# Shaping a nanobody against a HEPN domain-containing protein

Target, a HEPN domain-containing protein from Thermoproteaceae: MHIKWLERHTRHFQQALAAFETGDEAAACYNAYVSIEALIKGALGFDPYGEVHNVKRLPALVREAFRGQPPRDVEKCAYCLERQAFSGDGATCIKCAELISEAIYQLLGRG

Starting binder, a nanobody (VHH): DVQLVESGGGLVQPGGSLRLSCAASESISRYDFMAWYRQGPGEQRELVAVIVPGDYKSYADSVKGRFTISRDNAKNMVYLLMSNLRPEDTAVYYCNRLNQEPWGQGTQVTVSS

This is the structural model for those sequences.
Amino acid sequence: MHIKWLERHTRHFQQALAAFETGDEAAACYNAYVSIEALIKGALGFDPYGEVHNVKRLPALVREAFRGQPPRDVEKCAYCLERQAFSGDGATCIKCAELISEAIYQLLGRG
Amino acid sequence: DVQLVESGGGLVQPGGSLRLSCAASESISRYDFMAWYRQGPGEQRELVAVIVPGDYKSYADSVKGRFTISRDNAKNMVYLLMSNLRPEDTAVYYCNRLNQEPWGQGTQVTVSS
């Protein structure tokens, strides 16, 4: 994937962890969502500098990355992150982001 | 809070190779995203390579296929293996936990005939 997507993913993941440590649950969940969105867009080969209109929701992006067959728990975590992006439980958001990230890293390592 | 010390730079001819090392003062956690940056004379610091938990790696287009990032968490070390070096790779190279203070002193790489 383009390094800019990986940079965005890692920055927002780190911001989610920092927000969680300070008790900012909404910021933790928002940054977790943005981190995973960047990772999946990078995995799908999106241009990091291109215009993107009508961006698919995170569960749809996850299904596309796994060619329609995402692991059950990965798909569940994608819906969880989408639902909780603005006012969720920060610990749950970070756990979901970890689970999706590990699955995507393994997918990219096979390729 | 984590101190990072870069080493392994030097003067090399075009086409040469170097291995840069980054020693961390503390254990690198599973959530530490490690990166190499470089800064040429009068230029902004630019991201060159990233390694994430689980050892997935990504590179700037200008170094892809020539540079390899790696790490040894048991030794608190991060490496950048540079091959087929070009004059435009001349820069001070820094390792970092993804653009976090403090930065180390860096290590100078000079590629010249």
């Amino acid at each position: 994937m383009h390094i800019k997507w990986l940079e965005r993913h890692t920055r927002h993941f780190q911001q989610a962890l920092a927000a969680f440590e300070t008790g900012d649950e909404a910021a933790a969940c928002y940054n977790a969502y943005v981190s995973i969105e960047a990772l999946i867009k990078g995995a799908l080969g999106f241009d990091p500098y291109g215009e993107v209109h009508n961006v698919k929701r995170l569960p749809a992006l996850v299904r596309e990355a796994f060619r329609g067959q995402p692991p059950r728990d990965v798909e569940k975590c994608a819906y969880c992150l989408e639902r909780q992006a603005f006012s969720g439980d920060g610990a749950t958001c970070i756990k979901c982001a970890e689970l999706i990230s590990e699955a995507i890293y393994q997918l990219l390592g096979r390729g | 809070d984590v101190q990072l010390v870069e080493s392994g730079g030097g003067l090399v001819q075009p086409g040469g190779s170097l291995r840069l090392s980054c020693a961390a003062s503390e254990s690198i956690s599973r959530y530490d995203f490690m990166a190499w940056y470089r800064q040429g004379p009068g230029e902004q610091r630019e991201l060159v390579a990233v390694i994430v938990p689980g050892d997935y790696k990504s590179y700037a287009d200008s170094v892809k296929g020539r540079f390899t990032i790696s790490r040894d968490n048991a030794k608190n070390m991060v490496y950048l293996l540079m091959s087929n070096l070009r004059p435009e790779d001349t820069a001070v190279y820094y390792c970092n936990r993804l653009n976090q203070e403090p930065w180390g002193q860096g290590t100078q790489v000079t590629v010249s005939s």

Every structure and binding effect described here is computed; none is measured. Numbering runs sequentially along each chain, with no antibody scheme.

The site is mostly helical and joins two ends of the target sequence: M1 to L17, and E98 to L108. At the start, the binder's CDR1 reaches target T10, F13, L17, E98 and E102. CDR2 covers target M1, I3, L6, Y105 and L108, framework L47 lies against target I3 and E7, and CDR3 meets target T10 and Q14. Each variant is built on the incumbent, the best design so far, and all replacements are in the binder.

## 1. Y56F

Y56, in CDR2, hydrogen-bonds to the backbone of target M1 and rests against target M1, L6 and L108. Predicted affinity after Y56F stands below that of the incumbent. The variant cannot be placed reliably on the target. Phenylalanine lacks only the hydroxyl, so that group's hydrogen bond probably helps anchor the loop.

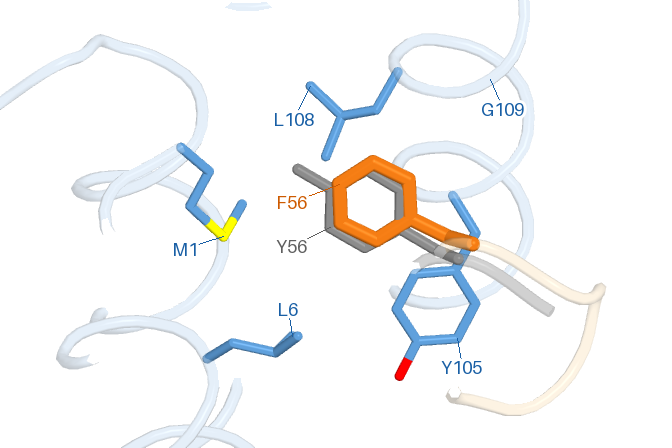
Y56F near target M1, L6 and L108, with the old side chain gray, the new one orange and target residues blue. The close-ups each come from a single predicted structure, whose polar contacts are dashed; the text goes by what most predictions agree on, which may be fewer bonds.

## 2. F33L, G54R and D55G

F33, in CDR1, touches target T10 and F13, while G54 and D55 in CDR2 make no lasting contact. The variant behaves as an improved binder in the prediction and becomes the incumbent.

The nanobody settles differently, with L33 against target Y105, R54 against target Q106 and G55 still free. Binder R30 and Y31 let go of target E98. The new footing around target Y105 and Q106 may outweigh that loss, but no single replacement can be credited.

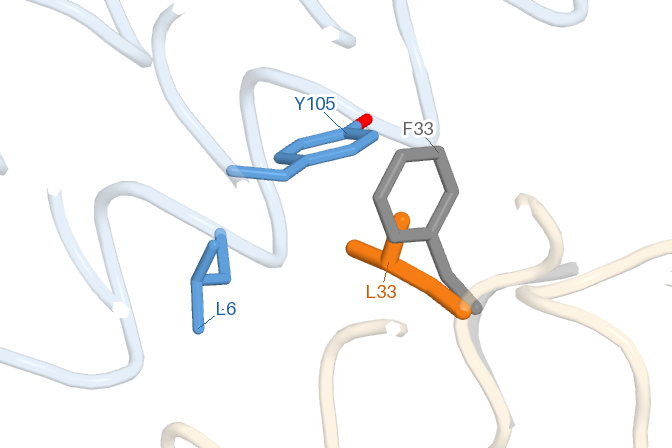
F33L with target L6 and Y105, the old binder laid onto the new pose.

## 3. V50W

V50, in CDR2, sits against the hydrophobic target pair I3 and L6. With V50W, modelled binding is down relative to the incumbent.

Tryptophan touches the same pair, but the binder moves. CDR1 regains target F13, L17 and E98, while binder L33 leaves target Y105 and the bond from Y56 to target M1 breaks. The indole is probably too bulky for this spot.

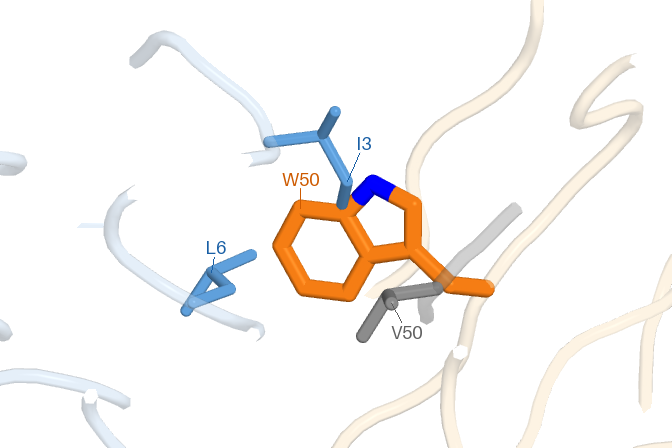
V50W beside target I3 and L6.

## 4. Q100G

Q100, in CDR3, now only grazes target Q14. The binder bearing Q100G is predicted to outperform the incumbent by a wide margin, and replaces it.

Glycine makes no lasting contact itself. However, binder V52 and L98 now reach target L6, and S58 hydrogen-bonds to the backbone of target I3. Shedding a little-used side chain, or freeing the loop's backbone, may let the whole face seat more closely.

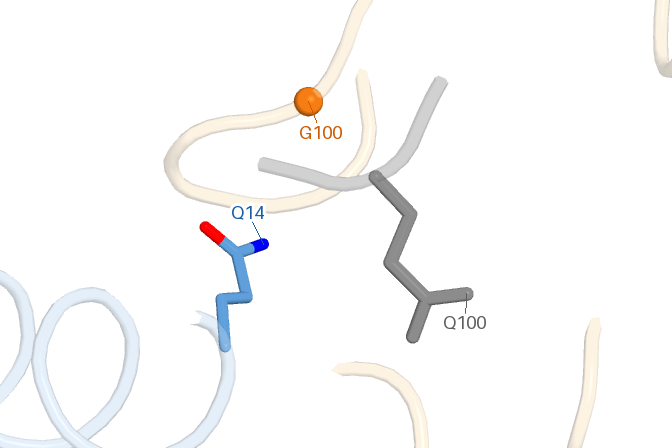
Q100G near target Q14.

## 5. N99E

N99, in CDR3, hydrogen-bonds to the backbone of target E7 and to R11, which it also leans on; its own backbone bonds to target Q14. The predicted grip of the N99E variant neither tightens nor loosens appreciably, so the incumbent stays.

Glutamate forms a salt bridge with target R11, touches T10 and keeps the Q14 bond. It also brings negative charge close to target E7, which binder L47 and L98 no longer touch. Attraction and repulsion plausibly cancel.

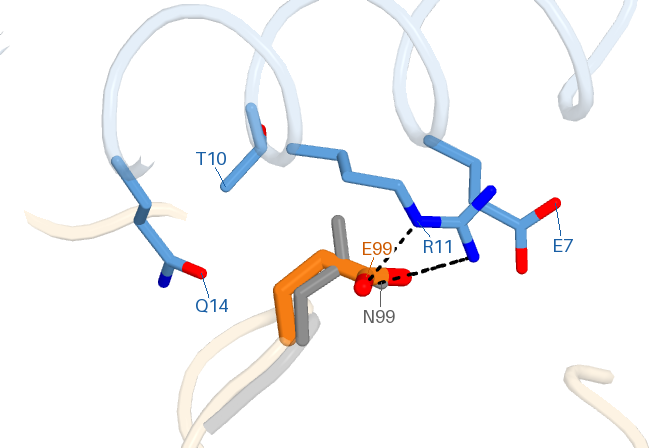
N99E among target E7, T10, R11 and Q14.

## 6. Y56R

The incumbent's Y56 bonds to the backbone of target M1 and lies against M1 and L108. Computed affinity after Y56R stands far below that of the incumbent. No dependable binding arrangement emerges. Arginine can donate hydrogen bonds, but a flexible, charged chain is probably a poor substitute for a ring between these greasy residues.

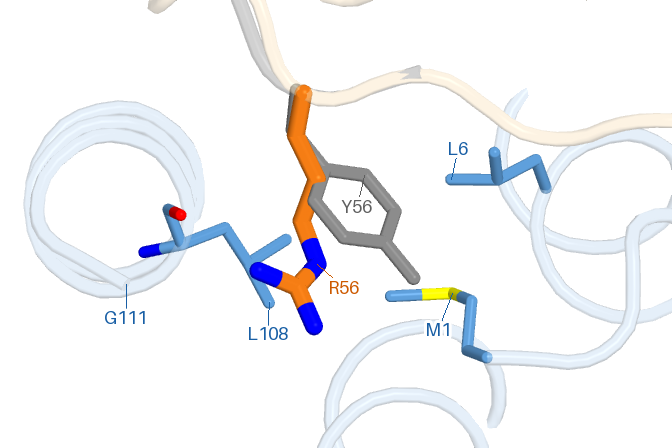
Y56R near target M1, L6 and L108, the variant laid onto the earlier design's pose.

## 7. Y56S

Serine now takes the place of the tyrosine spanning target M1 and L108. Variant Y56S behaves as a severely compromised binder in the model.

S56 holds no contact, and its neighbors suffer: binder V52 loses target L6, R54 loses target Y105, and S58 loses its bond to target I3. A hydroxyl appears useless here without the ring that carries it to the target.

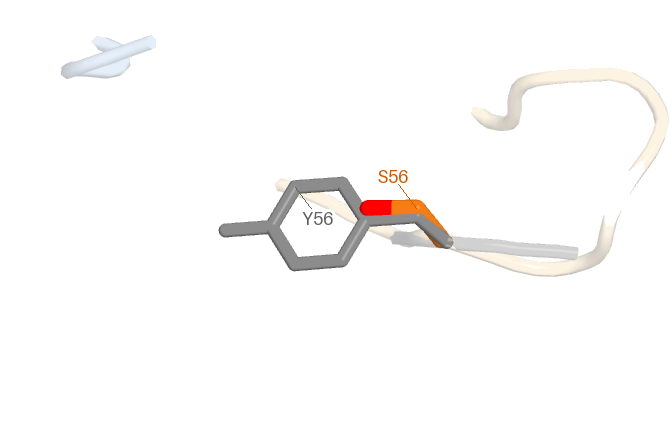
Y56S with the old binder laid onto the new pose, and no target residue close enough to be drawn.

## 8. L98R

Binder L98, in CDR3, nestles against target L6, E7 and T10, and its backbone bonds to target Q14. With L98R, predicted binding is sharply down from the incumbent's.

Arginine reaches target H9, T10 and F13, forms a salt bridge with target E98 and hydrogen-bonds to target Y105. Meanwhile binder V52 loses target L6, and R54 loses target E102 and Y105. The new polar contacts apparently cannot repay the loss of nonpolar cover over target L6.

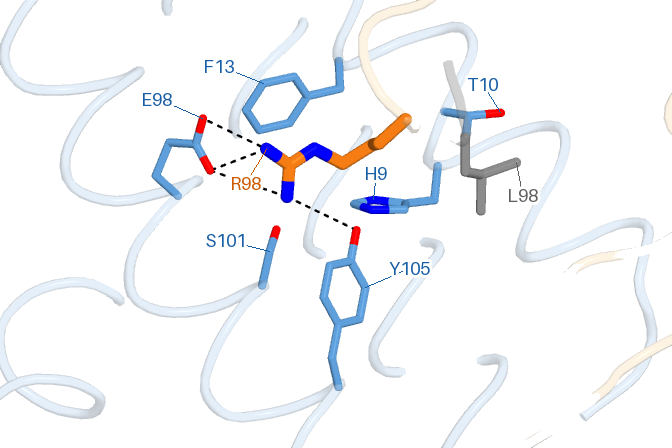
L98R with target H9, T10, F13, E98 and Y105, the old binder laid onto the new pose.

## 9. Y56P

Proline replaces Y56, the CDR2 partner of target M1 and L108. The binder bearing Y56P is predicted to underperform the incumbent badly. Its position on the target is too uncertain to read contacts from. Proline offers neither aromatic ring nor hydroxyl, and may also distort the backbone.

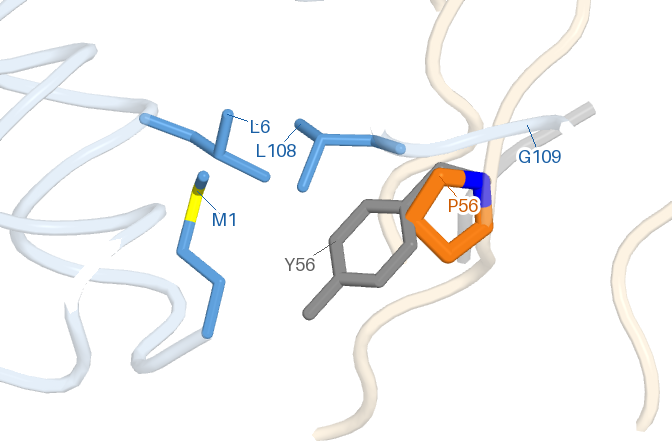
Y56P near target M1, L6 and L108.

## 10. R54F

R54, in CDR2, forms a salt bridge with target E102 and lies along Y105 and Q106. The modelled grip of the R54F variant tightens, making it the incumbent.

Phenylalanine gives up the charge pair but covers the same target residues. In CDR3, N99 gains a hydrogen bond to target T10 and stops leaning on R11. A rigid, flat ring probably fits this helix surface well enough to outweigh the salt bridge.

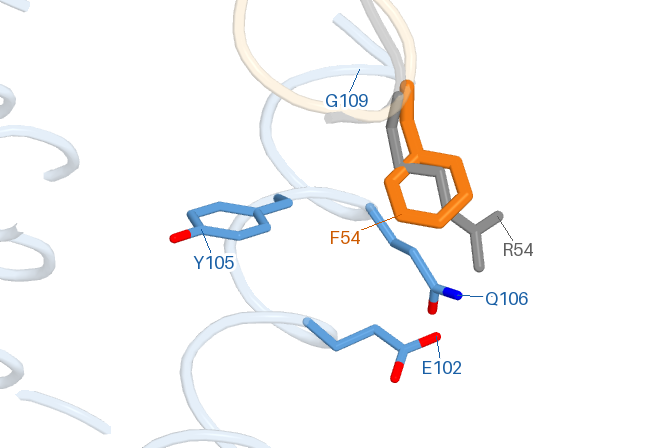
R54F against target E102, Y105 and Q106.

## 11. L33S, P53F and Y59R

L33 touches target T10 and Y105. In CDR2, P53 also meets target Y105, and Y59 just brushes target I3. Predicted affinity after these replacements stands far below that of the incumbent.

S33 hydrogen-bonds to target T10, F53 spreads over target H9, F13 and Y105, and R59 remains marginal. The binder slides, restoring CDR1 contacts with target F13, L17 and E98 while Y56 loses target M1 and F54 loses Q106. That looks like a poor trade, though the blame cannot be apportioned.

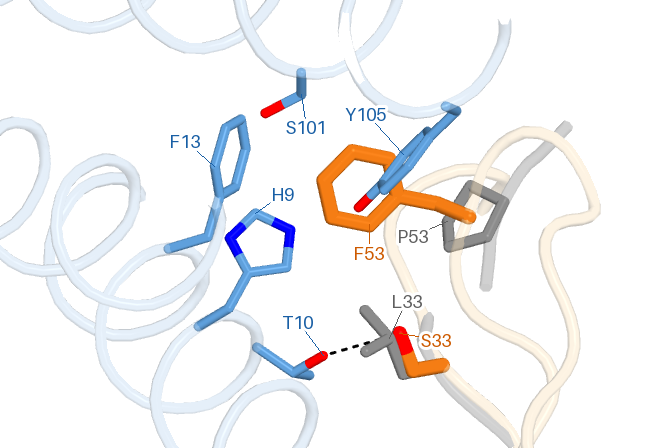
L33S and P53F with target H9, T10, F13 and Y105, the old binder laid onto the new pose.

## 12. Y56V

Y56 still bonds to the backbone of target M1 and touches M1 and L108. Variant Y56V behaves as a greatly weakened binder in the computation.

Valine keeps only target L108. Elsewhere, binder L33 loses target Y105, and N99 loses its backbone bond to target Q14. Hydrophobicity alone seems insufficient without the reach and hydrogen bond that secure M1.

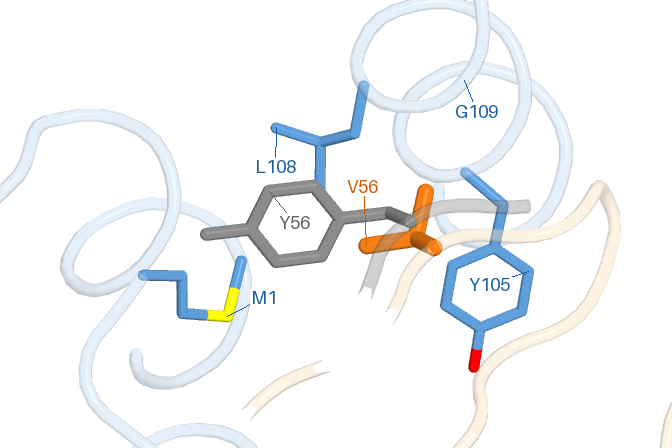
Y56V near target M1, Y105 and L108.

## 13. F54L

F54 covers target E102, Y105 and Q106. With F54L, computed binding falls steeply from the incumbent's.

Leucine retains only target Q106, and binder N99 switches its hydrogen bond from target T10 back to R11. A branched aliphatic chain apparently cannot span the surface that the flat ring covers.

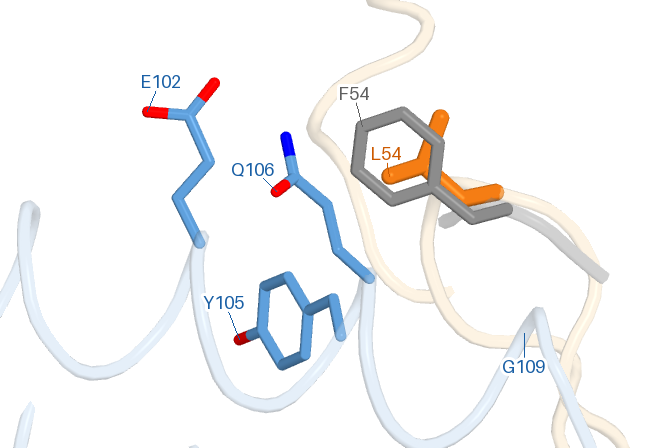
F54L beside target E102, Y105 and Q106.

## 14. F54S

Serine replaces the same ring over target E102, Y105 and Q106. The binder bearing F54S is expected to underperform the incumbent.

S54 touches target Y105 and Q106 and hydrogen-bonds to the Y105 backbone, but misses E102. Binder N99 again loses its bond to target T10. Serine's backbone-directed bond may explain why it costs less than leucine, despite being smaller.

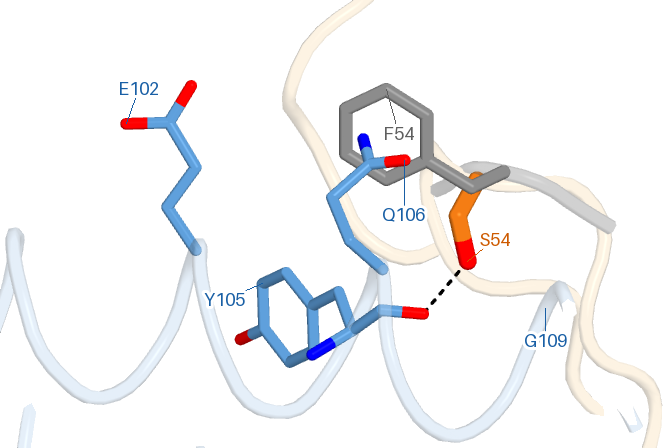
F54S beside target E102, Y105 and Q106.

## 15. V50T, Y59N and L98G

V50 contacts target I3 and L6, Y59 skims target I3, and binder L98 lies against target L6, E7 and T10. The predicted grip of this variant loosens greatly.

T50 keeps only target I3, N59 is free, and G98 scarcely reaches target I3 and E7. The binder repositions, with CDR1 gaining target F13, Q14 and L17 as Y56 loses its bond to target M1 and F54 leaves Q106. Uncovering target L6 is a plausible cause, although the replacements are not tested separately.

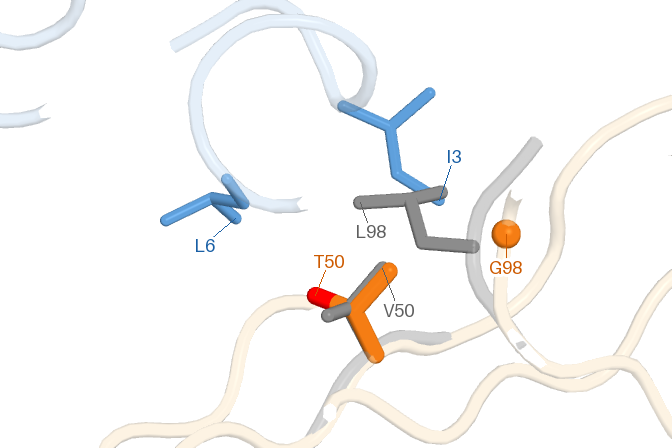
L98G and V50T with target I3 and L6, the old binder laid onto the new pose.

## 16. F54Q

Glutamine takes over from F54, which rests on target E102, Y105 and Q106. Modelled affinity after F54Q stands far below that of the incumbent.

Q54 touches target Y105 and Q106, and binder R30 picks up a salt bridge with target E102. Binder N99 loses its bonds to target T10 and Q14. Glutamine offers neither the ring's coverage nor serine's bond to the target backbone, which may account for the large drop.

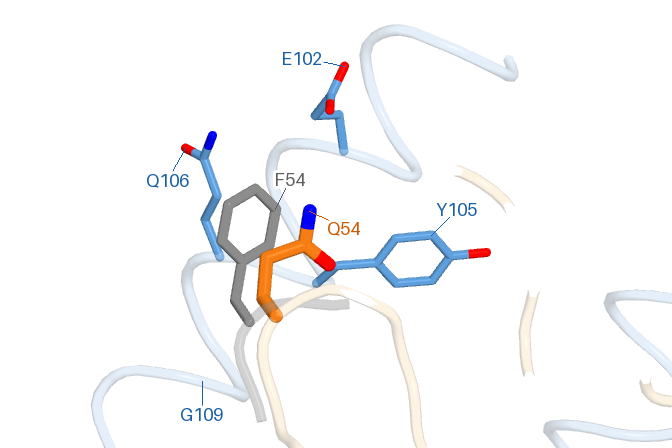
F54Q beside target E102, Y105 and Q106.

## 17. L33F, S58L and Y59R

L33 touches target T10 and Y105. S58, in CDR2, rests on target I3 and hydrogen-bonds to the backbone of M1 and I3, while Y59 is at the fringe of target I3. The variant behaves as a heavily compromised binder in the prediction.

F33 adds target L6 and H9, and binder Y31 bonds to target E102. L58 still touches target I3 but cannot make serine's hydrogen bonds, and R59 is free. Binder Y56 no longer lies against target M1, and N99 loses target Q14. A weaker hold on the target's N-terminus is a likely contributor, though no replacement is isolated.

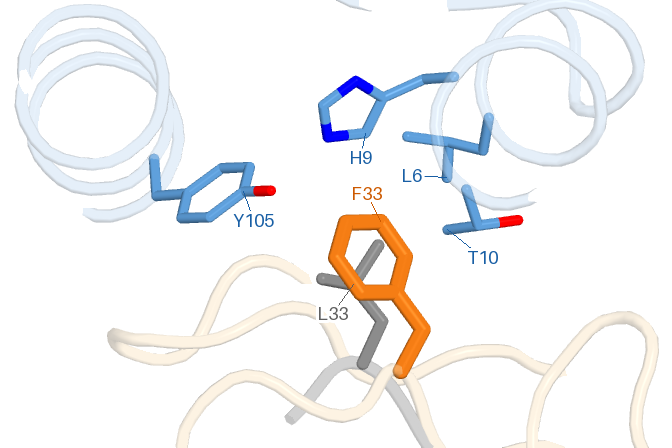
L33F among target L6, H9, T10 and Y105.

## The final design

The best design is the incumbent from variant 10: DVQLVESGGGLVQPGGSLRLSCAASESISRYDLMAWYRQGPGEQRELVAVIVPFGYKSYADSVKGRFTISRDNAKNMVYLLMSNLRPEDTAVYYCNRLNGEPWGQGTQVTVSS

It differs from the start by F33L, G54F, D55G and Q100G. Its interface is modelled with confidence, and it is predicted to bind far better than the starting nanobody.

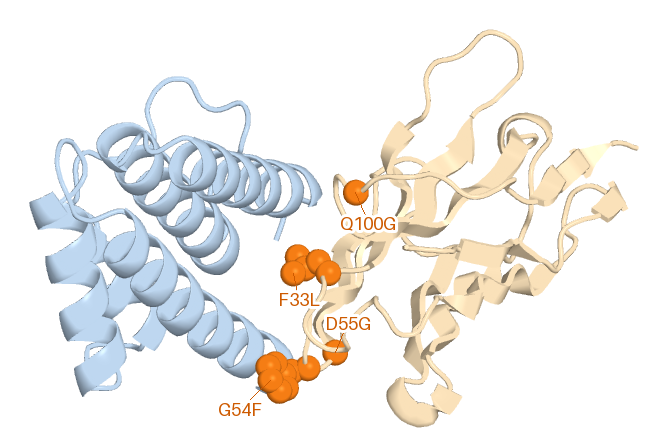
The final complex, with the target pale blue, the binder pale orange and side chains that differ from the start as orange spheres.

## What the target wants

At the target's N-terminus, the predictions favor hydrogen bonds to the backbone, supplied by binder Y56 and S58. Tyrosine, with both ring and hydroxyl, is preferred over every alternative tried at 56. The case for S58 rests on its contacts and a combined variant.

Over target I3, L6 and Y105, they favor compact nonpolar side chains, as in binder L33, L47, V50, V52, P53 and L98, although only 50 and 98 are varied alone. Across target E102, Y105 and Q106, a flat aromatic ring at binder 54 does best. In CDR3, asparagine and glutamate serve about equally at 99, and glycine is strongly preferred to glutamine at 100.

The predictions disfavor tryptophan at binder 50, arginine at 56 or 98, and shifts that gain CDR1 contact with target F13 and L17 at the expense of M1. A new salt bridge is no assurance of better predicted binding here, and keeping the N-terminal anchor and the cover over target L6 appears to matter more.